Nanobody substitutions against a Shewanella cyclic diguanosine monophosphate-binding protein

Target sequence: MKDKALVIDERRHFSRILFAASASIHQGENQWQTTILDLSLNGALVEEPVRFSHTGEPITLSFTLQGSDIELQMETELVHQRNHQLGLKCNIIDVDSISHLKRIVELNLGDASILNRELALFVEKHHSAD

Starting nanobody (VHH) binder, numbered sequentially along the chain: QVQLVESGGGLVQPGGSLRLSCAASGFSISGLAKGWYRQAPGKQRELVARFSSLGLINYADSVKGRFTISGDNAKNTVYLQMNSLKPEDTAVYYCNAQERPIDFSYPAPQYWGQGTQVTVSS

All complexes were modelled, and the binding outcomes drawn from them were predictions rather than measurements.

1. The binder substitution p.Ser52Arg replaced a CDR2 serine that rested against target Asp38. Compared with the starting design, the variant ranked far lower for predicted binding. No reliable complex emerged, suggesting that arginine was too long for the site despite its complementary charge.

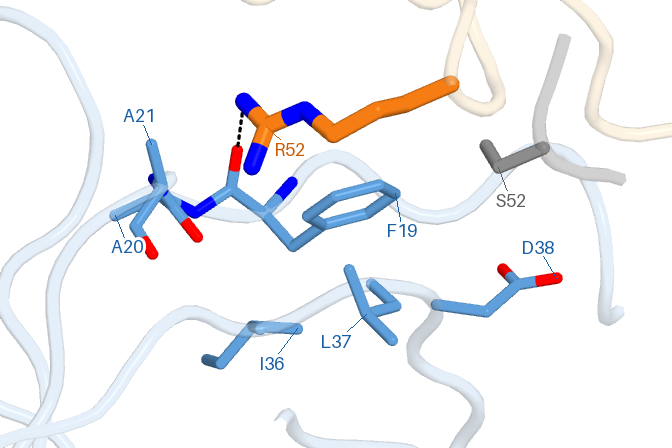
Binder p.Ser52Arg near target Leu37 and Asp38, with the old side chain gray, the new one orange and target residues blue. Dashes in these pictures mark polar contacts in a single prediction; the text follows the consensus of the predictions, so the two can differ.

2. In p.Arg50Glu + p.Gly55Tyr, both original CDR2 residues had only grazed the target: Arg50 at target Leu37, Asp38 and Leu45, and Gly55 at target Arg16. The pair was predicted to be highly detrimental to binding. The binder's placement became uncertain; either a negative charge near target Asp38 or bulk in place of glycine could have been responsible.

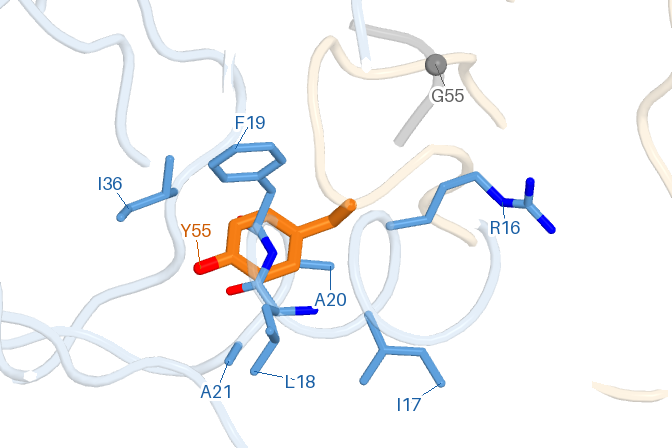
Binder p.Gly55Tyr, overlaid on the earlier pose, near target Arg16, Leu18 and Phe19.

3. Next, p.Ser52Thr altered the serine lying against target Asp38. The modelled complex seemed more tightly bound, and this variant became the current lead. Thr52 touched both Leu37 and Asp38 of the target. Its extra methyl probably filled a small gap, outweighing losses elsewhere that included binder Pro101's backbone hydrogen bond to target Ser40.

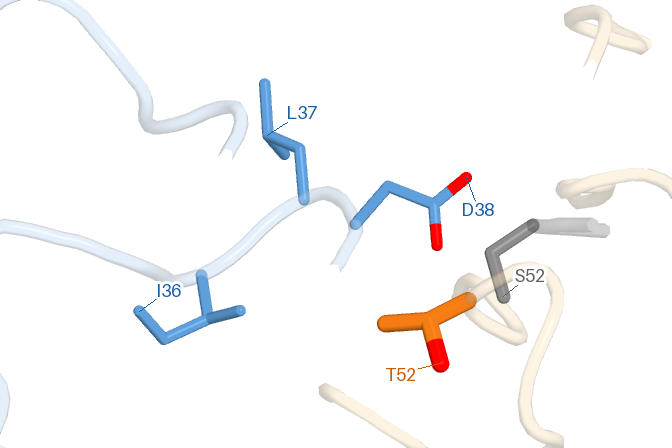
Binder p.Ser52Thr with target Ile36, Leu37 and Asp38.

4. The substitution p.Thr52His put a ring where threonine met target Leu37 and Asp38. Predicted effect: strongly unfavorable for binding. The variant could not be placed with confidence, and histidine, like arginine, probably exceeded the available space.

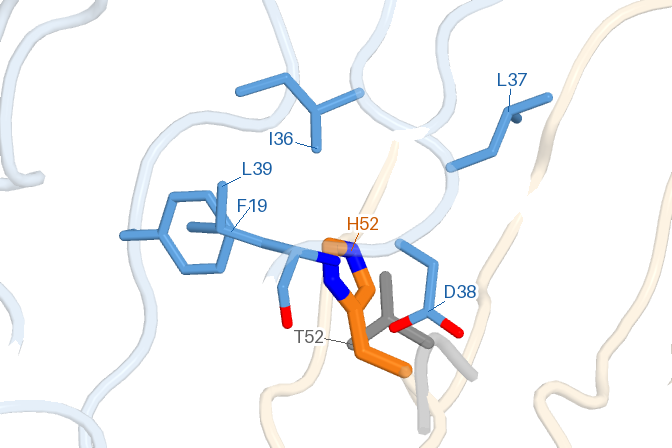
Binder p.Thr52His with target Phe19, Leu37 and Asp38.

5. Before p.Asn58Leu + p.Ser105Met, CDR2 Asn58 touched target Thr35 and hydrogen-bonded to the target Ile36 backbone, while CDR3 Ser105 skimmed target Val79. Against the current lead, the variant ranked lower for predicted binding. The binder shifted, with Leu58 meeting target Phe19, Ala21, Ile36 and Leu37, and Met105 remaining peripheral. The hydrophobic contacts may not have repaid the lost hydrogen bond, though neither substitution was tested alone.

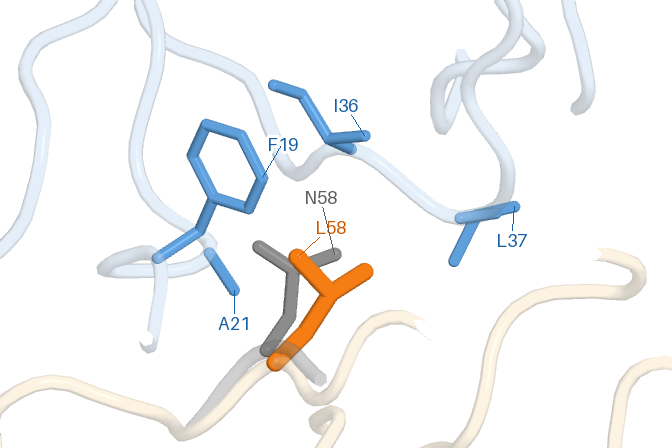
Binder p.Asn58Leu near target Phe19 and Ile36, with the old binder overlaid on the new pose.

6. The pair p.Ser53Gln + p.Phe104His changed a CDR2 serine hydrogen-bonded to target Asp38 and a CDR3 ring lying on target Ser40, Gly43, Ala44 and Leu45. It was predicted to harm binding severely. No dependable pose resulted, perhaps because glutamine was too long, histidine too polar, or both.

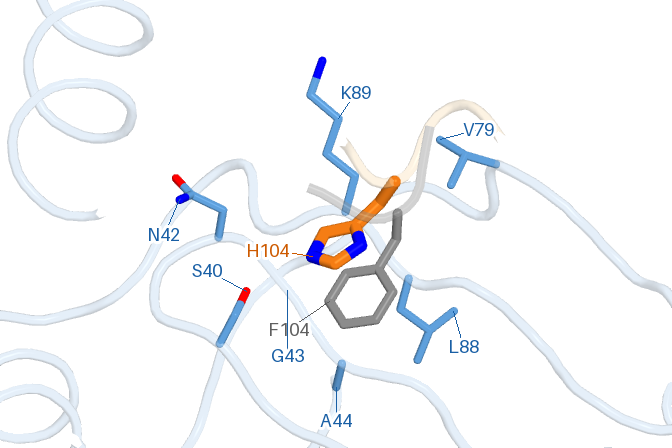
Binder p.Phe104His, overlaid on the earlier pose, near target Gly43, Ala44 and Val79.

7. With p.Leu54Trp, a large aromatic replaced the CDR2 leucine nestled against target Leu39, Ile104, Val105 and Leu109. The modelled complex seemed more loosely bound. Trp54 reached target Ser40, Leu41 and Leu101 and hydrogen-bonded to the target Leu39 backbone, while binder Arg100 lost its own bond there. The indole may have gained contacts at its neighbor's expense.

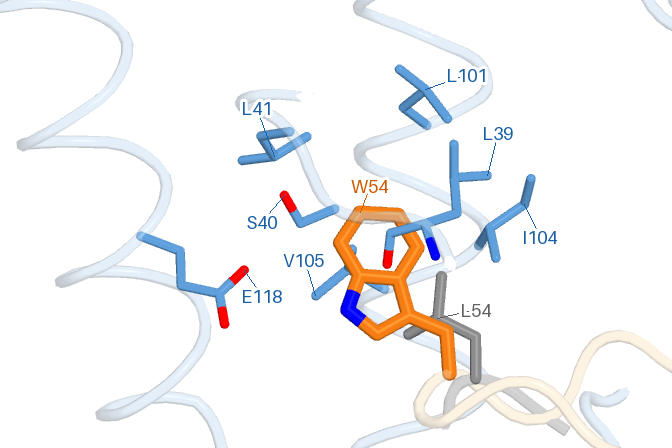
Binder p.Leu54Trp with target Leu39, Ile104 and Val105.

8. The substitution p.Arg100Gly removed a CDR3 side chain that formed a salt bridge with target Glu118, bonded to the target Leu39 backbone and touched target Ser40 and Leu109. Predicted effect: strongly unfavorable for binding. The model gave no trustworthy arrangement, consistent with a lost polar anchor and a more flexible loop.

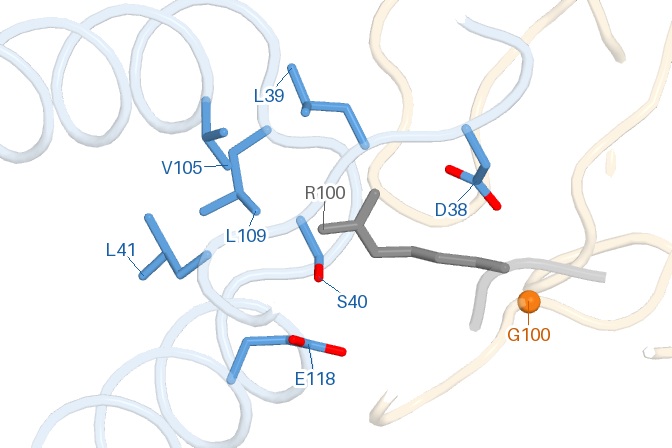
Binder p.Arg100Gly with target Leu39, Ser40 and Glu118.

9. In p.Leu56Ile + p.Pro101Asn, the CDR2 leucine had contacted target Leu18 and Leu65, and the CDR3 proline had brushed target Asp38 and Ser40. The variant ranked higher for predicted binding and became the current lead. Ile56 lay along target Leu18, Phe19 and Ala20, whereas Asn101 scarcely reached target Ser40. Branched isoleucine may have suited that hydrophobic stretch, but replacing proline could also have helped.

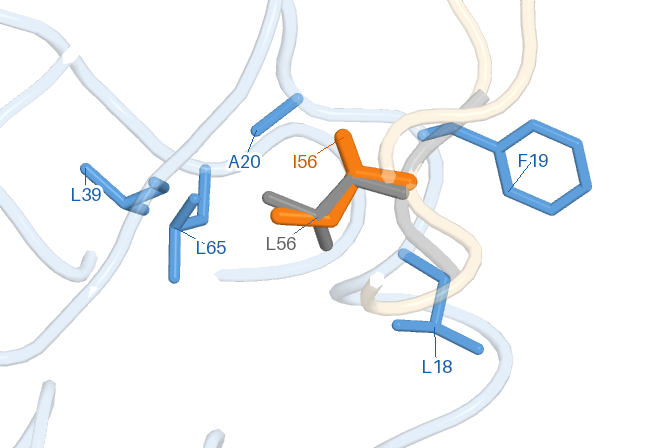
Binder p.Leu56Ile with target Leu18, Phe19, Ala20 and Leu65.

10. The substitution p.Arg100Lys exchanged the arginine engaging target Leu39, Ser40 and Glu118 for another cation. It was predicted to be detrimental to binding. Lys100 kept the salt bridge to target Glu118 but not the hydrogen bond to the target Leu39 backbone, suggesting that arginine's guanidinium group supplied more than charge.

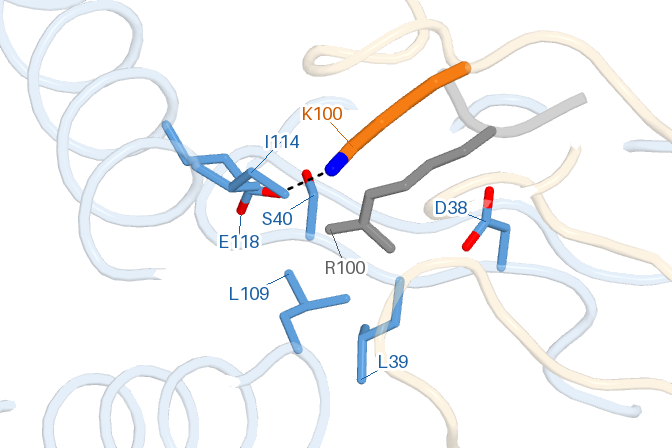
Binder p.Arg100Lys with target Leu39 and Glu118.

11. Before p.Arg50Ser + p.Ile57Tyr, CDR2 Arg50 touched target Leu37 and bonded to its backbone, while CDR2 Ile57 paired backbones with target Leu18 and leaned on target Phe19. The modelled complex seemed more loosely bound. The binder moved, and neither new residue held a consistent target contact. Losing either attachment could have explained the decline.

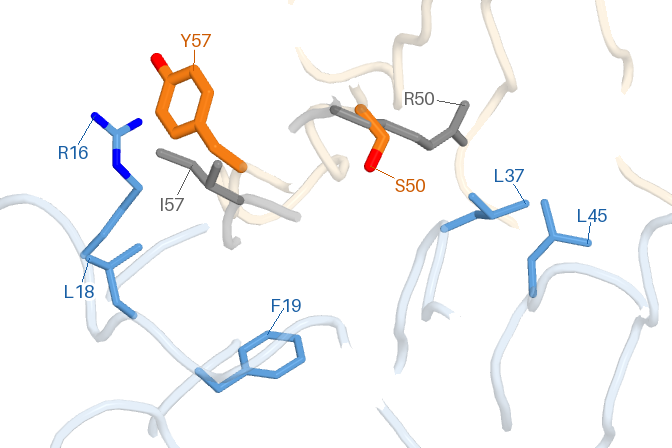
Binder p.Arg50Ser + p.Ile57Tyr with target Leu18, Phe19 and Leu37.

12. The substitution p.Ser53Asn changed the serine that hydrogen-bonded to target Asp38 through both backbone and side chain. Predicted effect: strongly unfavorable for binding. Asn53 bonded to the target Leu39 backbone instead, so the longer amide apparently could not reproduce the hydroxyl's fit to the carboxylate.

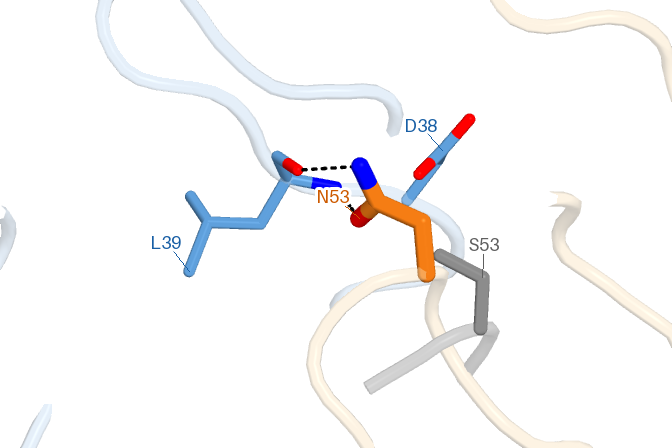
Binder p.Ser53Asn with target Asp38 and Leu39.

13. With p.Phe104Gly, the ring covering target Ser40, Asn42, Gly43, Ala44 and Leu45 was removed. Against the current lead, the variant ranked far lower for predicted binding. Its position was unresolved, suggesting that this patch needed a large side chain to cover it.

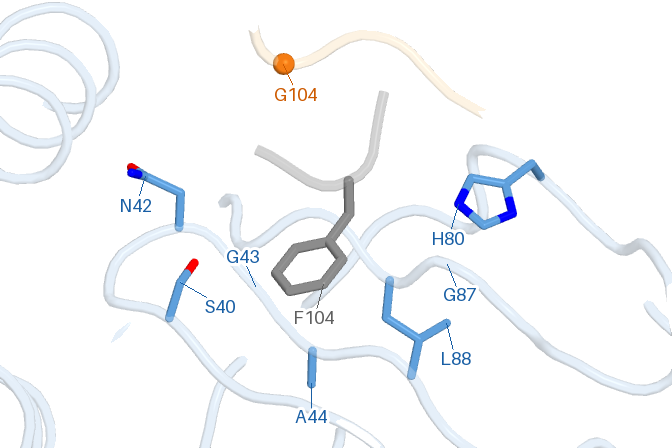
Binder p.Phe104Gly, overlaid on the earlier pose, near target Asn42, Gly43 and Ala44.

14. The pair p.Thr52Ser + p.Ile56Leu reverted the threonine on target Leu37 and Asp38 and the isoleucine on target Leu18, Phe19 and Ala20. It was predicted to be detrimental to binding. Ser52 kept only target Asp38, and Leu56 only target Leu18. Branching near the backbone probably helped at one or both sites, since binder Asn101 alone did not match the current lead.

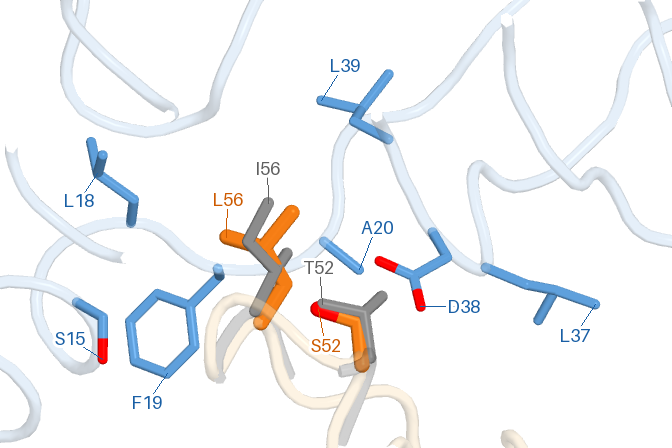
Binder p.Thr52Ser + p.Ile56Leu with target Leu18, Phe19, Leu37 and Asp38.

15. The substitution p.Ser53Thr added a methyl to the serine bonded to target Asp38. The modelled complex seemed more tightly bound, making this the current lead. Thr53 preserved the hydrogen bonding and also pressed against that aspartate, a likely source of the gain. CDR3 contacts changed too, including a new salt bridge from binder Asp103 to target Arg117.

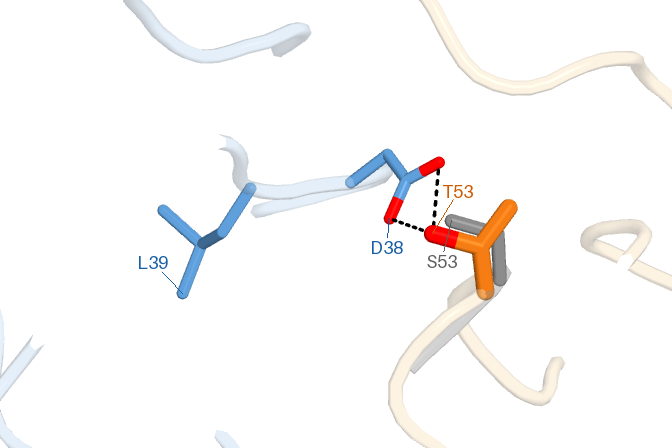
Binder p.Ser53Thr with target Asp38 and Leu39.

16. In p.Leu54Arg + p.Ile56Val, the leucine had contacted target Leu39, Val105, Asn108 and Leu109, and the isoleucine target Leu18, Phe19, Ala20 and Leu65. Predicted effect: strongly unfavorable for binding. No convincing complex was obtained. Charge in a mostly hydrophobic site was a plausible cause, although the shorter valine may have contributed.

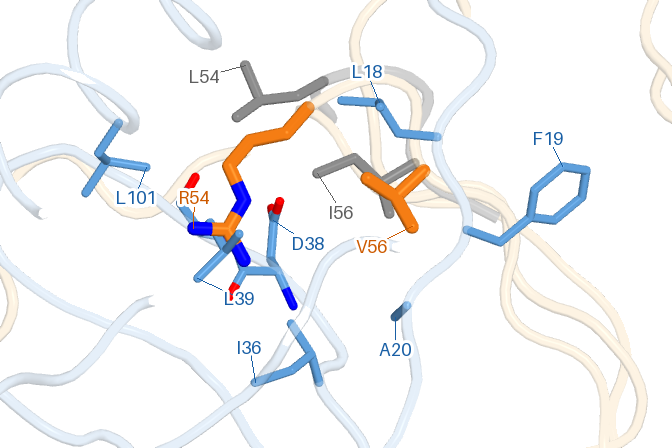
Binder p.Leu54Arg + p.Ile56Val, overlaid on the earlier pose, near target Leu18, Phe19 and Leu39.

17. Before p.Asn58Thr + p.Phe104Trp, the asparagine engaged target Thr35 and Ile36, and the phenylalanine covered target Asn42, Gly43, Ala44, Val79, Gly87 and Leu88. The variant ranked higher for predicted binding and became the current lead. Thr58 retained the bond to the target Ile36 backbone, Trp104 covered nearly the same patch, and binder Asp103 lost its salt bridge. These contacts did not clearly explain the gain.

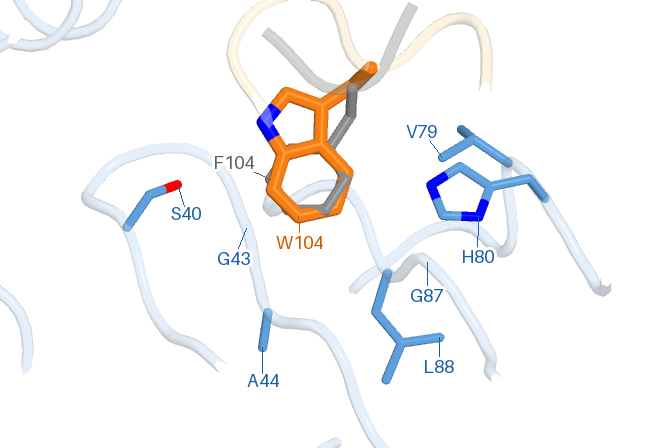
Binder p.Phe104Trp with target Gly43, Ala44, Val79 and Leu88.

Variant 17 was the best overall, with predicted binding far better than at the start. It carried p.Ser52Thr + p.Ser53Thr + p.Leu56Ile + p.Asn58Thr + p.Pro101Asn + p.Phe104Trp.

Final binder: QVQLVESGGGLVQPGGSLRLSCAASGFSISGLAKGWYRQAPGKQRELVARFTTLGIITYADSVKGRFTISGDNAKNTVYLQMNSLKPEDTAVYYCNAQERNIDWSYPAPQYWGQGTQVTVSS

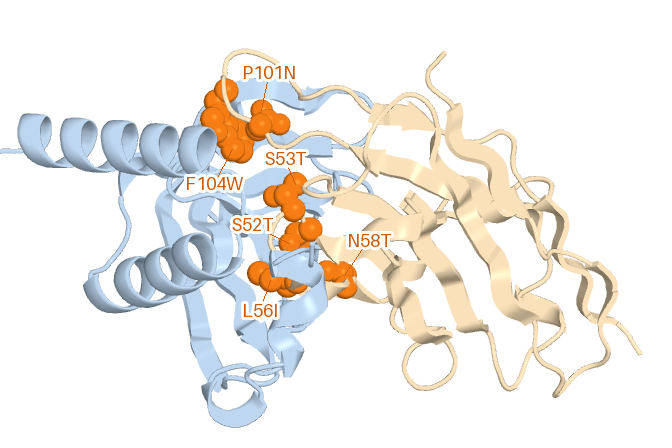
The final complex, with the target pale blue, the binder pale orange and side chains differing from the start as orange spheres.

In the binder's CDR2, the predictions favored small hydroxyl-bearing residues around target Asp38, with threonine the best tried at both 52 and 53. They favored medium-sized aliphatic residues on the hydrophobic surfaces: Leu54 by target Val105 and Leu109, and Ile56 and Ile57 along target Leu18 to Ala20. Binder Arg50 and Thr58 supplied hydrogen bonds to the target backbone. Evidence for positions 50, 56, 57 and 58 came only from paired substitutions.

In CDR3, the predictions favored arginine at 100, linking target Glu118 and the Leu39 backbone, and a large aromatic at 104 over target Gly43, Ala44 and Val79. They argued against side chains larger than threonine at binder positions 52 and 53, tryptophan or probably a charge at 54, lysine at 100, and glycine at 100 or 104.